# A nanobody against a DUF1904 domain-containing protein

Target, a DUF1904 domain-containing protein or one domain of it: MPHIVFRGITTEQLKHISKPLVEELAEICECGTDNFTLELPSSTFVFNGEEIEAFPLIEVKWFERGQEIRNRFAKAITTYVMDFGLPEVEVVFTVFTESAYYINGKHCAS

Starting nanobody (VHH): QVQLVESGGGLVQAEGSLRLSCLVSGDVSGIYWMGWYRQAPGKQREFVARIFDSGNLDYADSVRGRFTISKDNSKKTLYLQMGSLQPEDTAVYYCRLVALLTYWGQGTQVTVSS

Co-folded model of the target and the binder:
Amino acid sequence: MPHIVFRGITTEQLKHISKPLVEELAEICECGTDNFTLELPSSTFVFNGEEIEAFPLIEVKWFERGQEIRNRFAKAITTYVMDFGLPEVEVVFTVFTESAYYINGKHCAS
Amino acid sequence: QVQLVESGGGLVQAEGSLRLSCLVSGDVSGIYWMGWYRQAPGKQREFVARIFDSGNLDYADSVRGRFTISKDNSKKTLYLQMGSLQPEDTAVYYCRLVALLTYWGQGTQVTVSS
Repeated sequence: MPHIVFRGITTEQLKHISKPLVEELAEICECGTDNFTLELPSSTFVFNGEEIEAFPLIEVKWFERGQEIRNRFAKAITTYVMDFGLPEVEVVFTVFTESAYYINGKHCAS
Repeated sequence: QVQLVESGGGLVQAEGSLRLSCLVSGDVSGIYWMGWYRQAPGKQREFVARIFDSGNLDYADSVRGRFTISKDNSKKTLYLQMGSLQPEDTAVYYCRLVALLTYWGQGTQVTVSS
């Protein structure tokens, strides 16, 4: 159940790539595309007391699949986002614990 | 009806070159990218190269510097120029077009002899 949070791109950019990107990520994970959630929150970047322009910072929240799959995931996301002409894209991963993930009040560890 | 037809495969000596072509027949709009995959006997199909509608290129590490992908929109044709070919490049090469739907070609055999 990957949840992917995008920052530093526009809504129209995310909509444009969402279908082909999710299809590619689903192929990498060998799972259905309905397992993916894409989010673009409003955010303010601050550095040294000043608001700065948001940069592409993508956060992947998922159940761990190992380093090889993670590398392919990160490369796919980076490739699609850099295609907008962005010179640098950062991708970070956060791992879910099954017993800490709840759906309708029940955790996924069963 | 959209179809992808590969051509240009064949037998070539190591260090040789080939140029693959993929003709897109039919109308397709909203192309995100087109590319090449390959499958060697007993192995999984693997990514080779792609070209985004923007013109940006992406190559697998194993072919970077040896292969060049390009397209000619007026001829509706995708190309793969393969240079410095090695026996490990022996595979069936498939054209892929990604738009609202994903399309695959039938494949063309490339055999590199030592």

The site lay on a helical face of the target, with His16, Pro20, Glu24 and Glu27 along one side and Lys75, Thr79, Tyr80 and Asp83 along the other. In the starting design, the nanobody's CDR1 reached His16, Pro20 and Tyr80. CDR2 covered Thr79, Tyr80 and Asp83 and formed a salt bridge with Glu24, while CDR3 met Lys19 and Glu27.

Every structure and every effect on binding described here was predicted by computation, and none was measured. Residues are numbered sequentially along each chain, without an antibody numbering scheme. Each variant was made from the running best, initially the starting design, and compared with it.

## CDR2 and CDR3 across the helical face

The first substitution was Phe52 to Tyr in CDR2, where the phenyl ring had packed against the target's Thr79, Tyr80 and Asp83. The variant was a poorer predicted binder, and it could not be placed on the target with confidence. Tyrosine adds only a hydroxyl, so the pocket may have lacked either room or a hydrogen-bond partner for a polar group at the tip of the ring.

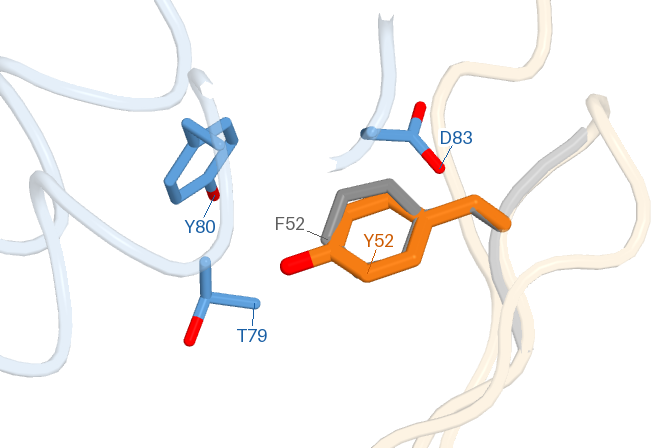
Phe52 to Tyr, laid onto the earlier pose beside target Thr79, Tyr80 and Asp83, with the old side chain in gray, the new one in orange and target residues in blue. These views use one predicted model apiece and draw its polar contacts as dashes; only those that persist from model to model count as bonds in the text.

In CDR3, Leu100 to Pro replaced a residue that packed on the target's Lys19 and hydrogen-bonded to it through the backbone. This was about as good a predicted binder as the starting design, and it was not kept. Proline retained the backbone bond but lost the packing, and elsewhere the nanobody's Asp58 gained a salt bridge with target Lys75. Either the leucine side chain had contributed little, or the gain and loss offset each other.

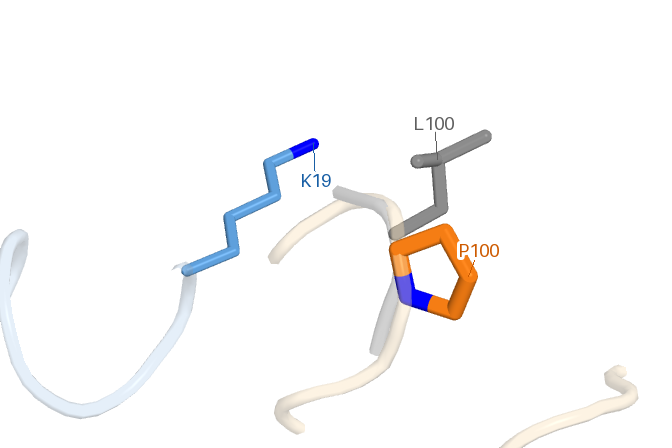
Leu100 to Pro beside target Lys19.

The next variant combined Phe52 to Met with Tyr59 to Glu, both in CDR2. Phe52 lay on the target's Thr79, Tyr80 and Asp83, whereas Tyr59 only grazed Lys75. The pair gave a better predicted binder, which became the running best.

Met52 packed on the same three residues, and Glu59 made a backbone hydrogen bond to Lys75. Elsewhere in the nanobody, Asp58 formed a salt bridge with Lys75 and Tyr32 bonded to the backbone of target His16, while Asn56 lost a hydrogen bond and its packing with Asp83. Flexible, nonpolar methionine may have settled more easily against the helix, and a second acid may have suited the surroundings of Lys75. Neither substitution was tested alone, so the credit could not be divided.

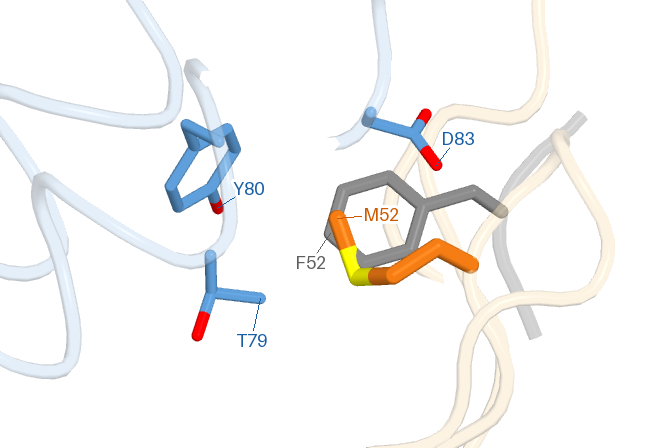
Phe52 to Met beside target Thr79, Tyr80 and Asp83.

## The CDR2 turn and its neighbors near target Asp83

Asn56 to Thr changed a residue that by now only brushed the target's Met82 and Asp83. The result was a better predicted binder, and Thr56 was carried forward with Met52 and Glu59. Threonine packed on Asp83 and hydrogen-bonded with it through both backbone and side chain. The backbones of the nanobody's Asp53 and Gly55 also gained bonds to Asp83, although Ser54 lost one. A short, branched side chain with a hydroxyl probably helped the turn close around the aspartate, whose carboxylate is well suited to accepting several hydrogen bonds at once.

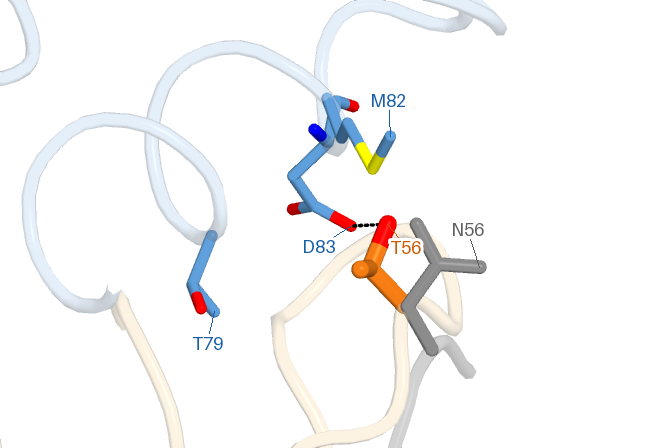
Asn56 to Thr with target Thr79, Met82 and Asp83.

Met52 to Arg was then paired with Asp58 to Asn. The methionine had rested on the target's Thr79, Tyr80 and Asp83, and the aspartate had packed on Thr79 and formed the salt bridge with Lys75. Together they made a far poorer predicted binder, with no reliable placement on the target. Arginine put a long, charged group into a packing position, and asparagine removed the charge facing Lys75. Either could have been responsible.

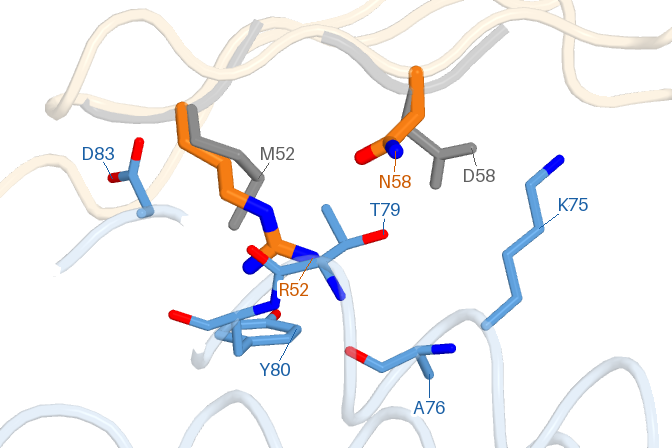
Met52 to Arg and Asp58 to Asn, laid onto the earlier pose near target Lys75, Thr79, Tyr80 and Asp83.

Within the turn, Ser54 to Thr added a methyl group to a residue that packed on target Asp83 and bonded to it through the backbone. The variant was a poorer predicted binder than the running best. Thr54 kept those contacts and added further hydrogen bonds to Asp83, but the neighboring Gly55 lost its backbone bond. The branch may have distorted the turn, though the contacts did not clearly explain the result. Extra bonds at one residue did not guarantee a better interface overall.

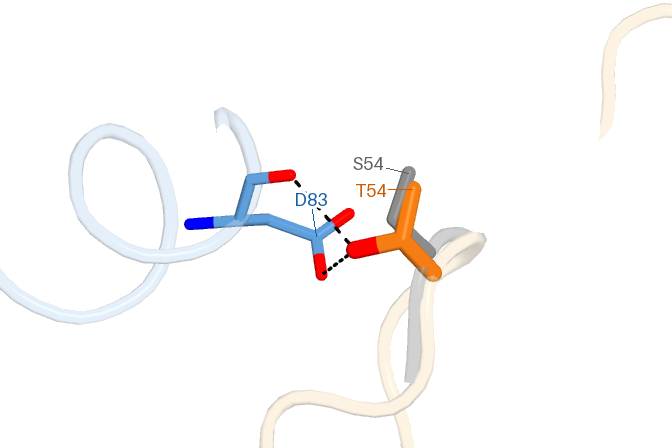
Ser54 to Thr beside target Asp83.

## CDR1 and CDR3 around target Pro20

Tyr32 to Ile altered the CDR1 residue that packed on the target's His16 and Pro20 and hydrogen-bonded to the His16 backbone. It produced a far poorer predicted binder. Ile32 packed on His16 and Tyr80, without the hydrogen bond or the Pro20 contact. The nanobody's Val98 moved against Pro20 and Ser54 regained a bond to Asp83, but Met52 lost its packing on Tyr80, Ser54 its packing on Asp83, and Gly55 its backbone bond. Tyrosine's reach and hydroxyl probably helped set the angle of the whole nanobody, which would explain why CDR2 was affected too.

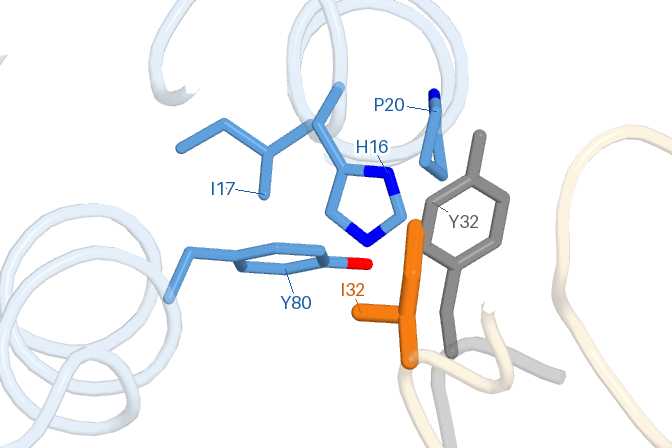
Tyr32 to Ile among target His16, Ile17, Pro20 and Tyr80.

In CDR3, Val98 to Pro replaced a residue with only a glancing contact to target Pro20. This variant was a much poorer predicted binder, and its position on the target was uncertain. So slight a contact could hardly account for the loss. Proline restricts the backbone and lacks an amide hydrogen, so it may have disrupted the shape of the loop.

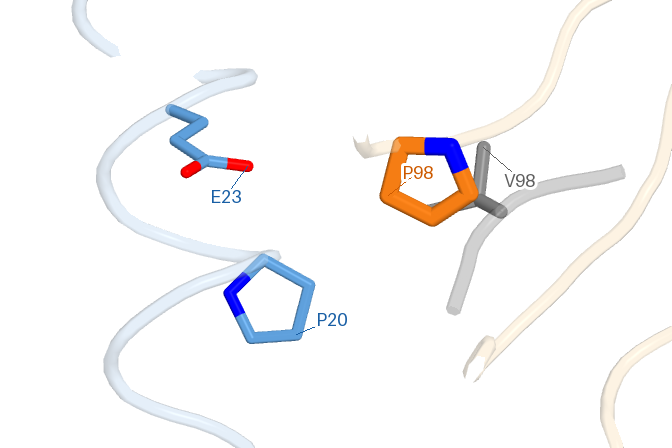
Val98 to Pro near target Pro20 and Glu23.

## CDR2 along the helix from Lys75 to Asp83

Thr56 to Lys placed a positive charge where threonine had packed on target Asp83 and made several hydrogen bonds with it. A far poorer predicted binder resulted, with no dependable bound arrangement. Although lysine is opposite in charge to aspartate, its amine sits at the end of a long chain. It probably could not replace a small hydroxyl held close to the backbone of the turn.

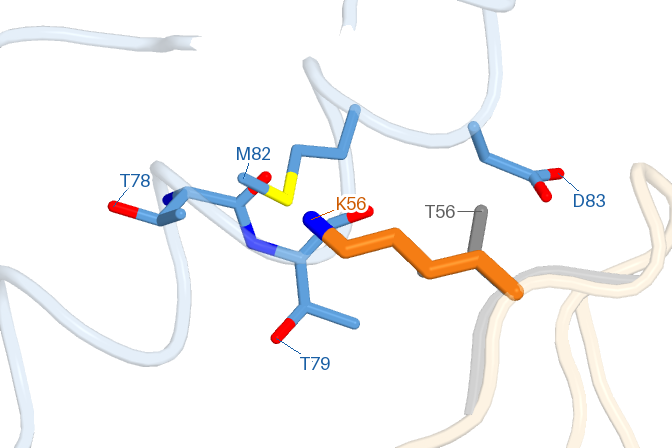
Thr56 to Lys, laid onto the earlier pose near target Thr79, Met82 and Asp83.

Asp58 to Lys reversed the charge of the nanobody residue that paired with target Lys75 and packed on Thr79. The variant was a far poorer predicted binder and found no convincing position on the target. In the earlier pose, the new lysine would have faced Lys75, with the framework's Arg64 also close to that residue. Repulsion in place of a salt bridge was the likely cause.

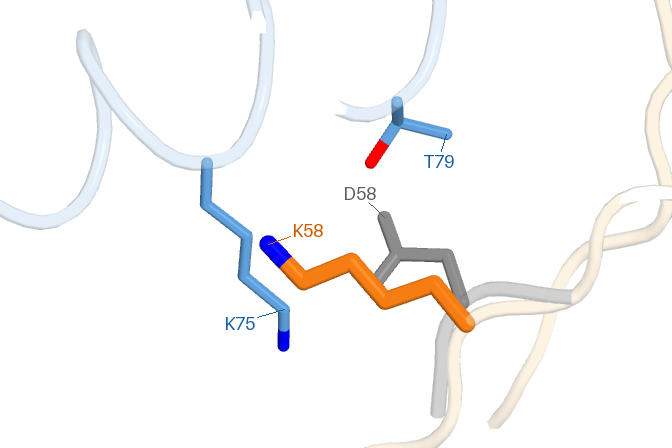
Asp58 to Lys, laid onto the earlier pose beside target Lys75 and Thr79.

## Contacts around target Tyr80, Glu24 and the flanking residues

Trp33 to Asn exchanged the CDR1 indole that both packed on target Tyr80 and hydrogen-bonded to it. This left a much poorer predicted binder, whose placement was unreliable. Asparagine can donate a hydrogen bond, but it presumably had neither the reach nor the broad, flat surface needed to cover the tyrosine.

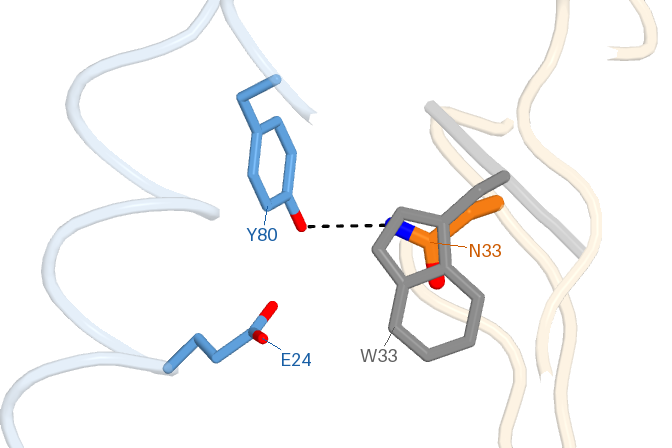
Trp33 to Asn with target Glu24 and Tyr80.

Arg50 to Tyr changed the CDR2 residue that formed a salt bridge with target Glu24. The design became a far poorer predicted binder, and no bound pose could be trusted. Tyrosine offered bulk and a hydroxyl but no charge, which probably left Glu24 without an adequate partner.

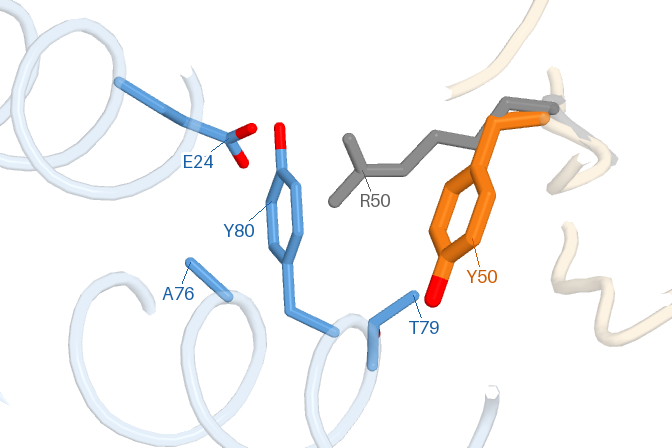
Arg50 to Tyr, laid onto the earlier pose near target Glu24, Ala76, Thr79 and Tyr80.

Tyr32 to Glu and Asp58 to Ser came together in one variant. Tyr32 had engaged the target's His16 and Pro20, and Asp58 its Lys75 and Thr79. The combination was a far poorer predicted binder, lacking a well-defined pose. It removed an aromatic contact on one side and a salt bridge on the other. Single substitutions at both positions had already been costly, so both may have contributed here.

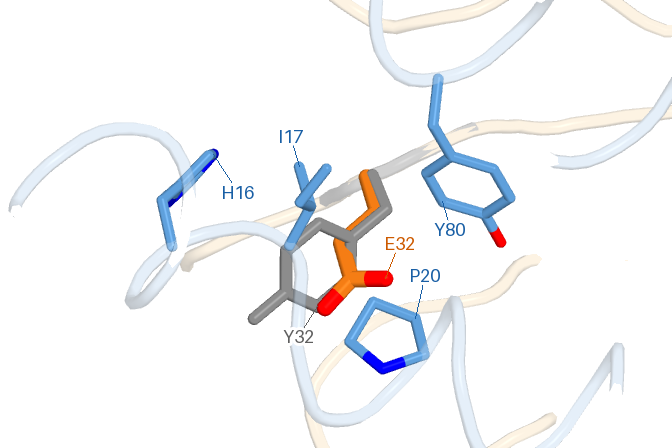
Tyr32 to Glu, laid onto the earlier pose near target His16, Ile17, Pro20 and Tyr80.

Leu100 to Glu revisited CDR3, where the leucine no longer held any steady contact with the target. The variant was a better predicted binder and took over as the running best. Glu100 made no steady contact either, so the contacts did not explain the gain. Longer-range attraction to target Lys19, or a preference for a polar residue at an exposed position, was possible but unconfirmed.

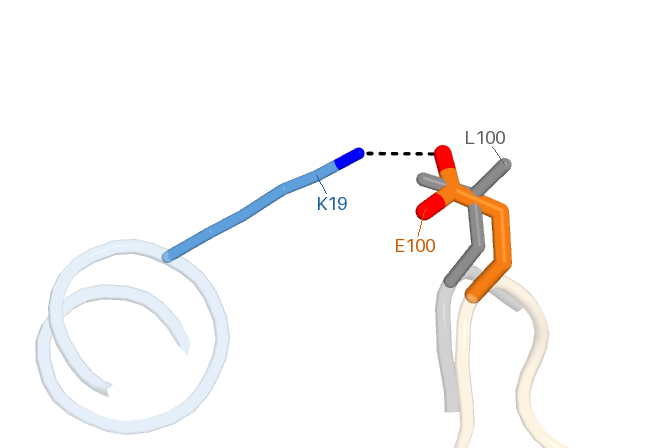
Leu100 to Glu near target Lys19.

Arg50 to Ile was combined with Glu59 to Arg. Arg50 had paired with target Glu24, and Glu59 had bonded through its backbone to Lys75. The outcome was a far poorer predicted binder that could not be positioned with confidence. Isoleucine could not make the salt bridge, and arginine brought another positive charge toward Lys75, but the two effects could not be separated.

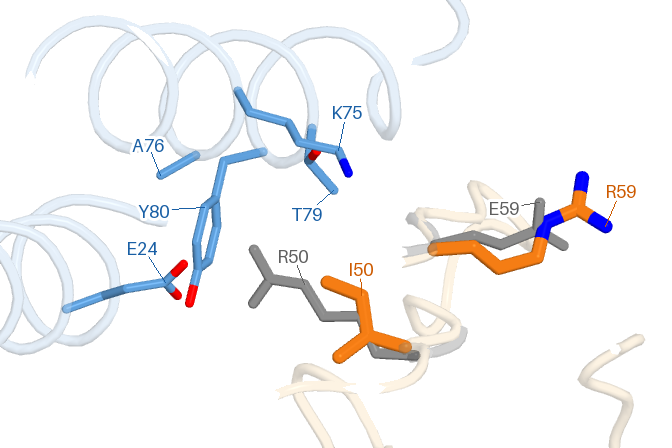
Arg50 to Ile and Glu59 to Arg, laid onto the earlier pose near target Glu24, Lys75, Thr79 and Tyr80.

Arg50 to Glu put an acid in place of the nanobody's salt-bridge partner for target Glu24. It too was a far poorer predicted binder, with no credible pose. Two facing carboxylates would be expected to repel. Every replacement tried at position 50 removed the positive charge and fared badly, consistent with a need for that salt bridge.

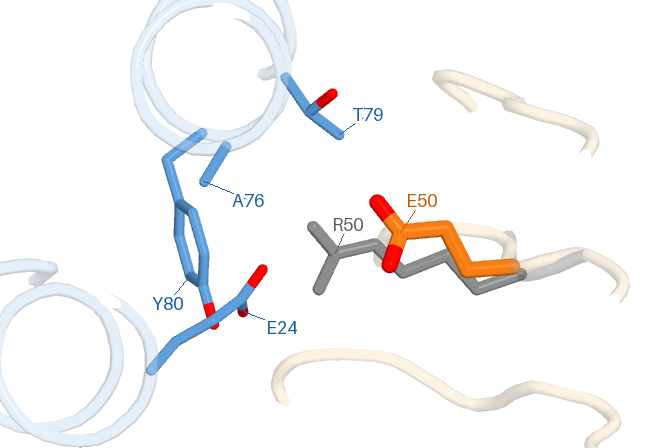
Arg50 to Glu, laid onto the earlier pose near target Glu24, Ala76, Thr79 and Tyr80.

## The resulting interface

The best design overall carried Phe52 to Met, Asn56 to Thr, Tyr59 to Glu and Leu100 to Glu. It was a far better predicted binder than the starting nanobody, although its modelled interface was only moderately confident.

Its sequence: QVQLVESGGGLVQAEGSLRLSCLVSGDVSGIYWMGWYRQAPGKQREFVARIMDSGTLDEADSVRGRFTISKDNSKKTLYLQMGSLQPEDTAVYYCRLVAELTYWGQGTQVTVSS

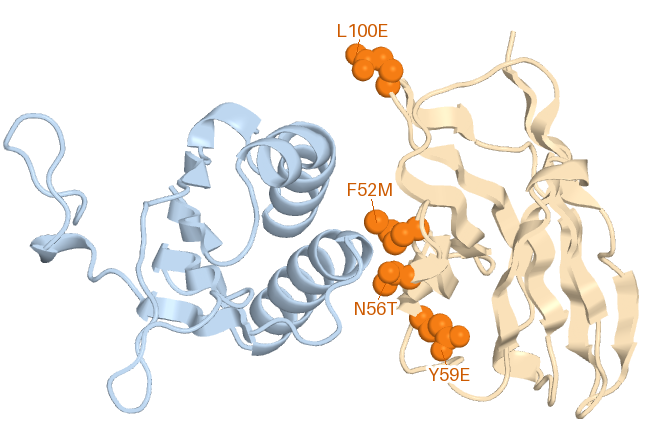
The whole final complex, with the target in pale blue, the nanobody in pale orange and side chains that differ from the start as orange spheres.

## What the target wants from a binder

The predictions favored an interface carried by CDR1 and CDR2. In CDR1, that meant large aromatic side chains able to hydrogen-bond: Tyr32 against the target's His16 and Pro20, and Trp33 against Tyr80. In CDR2, they favored a nonpolar residue such as Met52 over Thr79, Tyr80 and Asp83, followed by a compact turn, with Ser54, Gly55 and Thr56 wrapping Asp83 in hydrogen bonds.

They also favored matched charges, with the nanobody's Arg50 opposite target Glu24 and Asp58 opposite Lys75. Glutamates at positions 59 and 100 belonged to improved designs, though the first was never isolated and the second made no steady contact.

The changes to avoid, by these predictions, were losing either salt bridge, replacing the CDR1 aromatics with smaller residues, and putting tyrosine at 52, threonine at 54, lysine at 56 or proline at 98. Around target Asp83, a close fit of backbone and short side chains appeared to matter more than an opposite charge.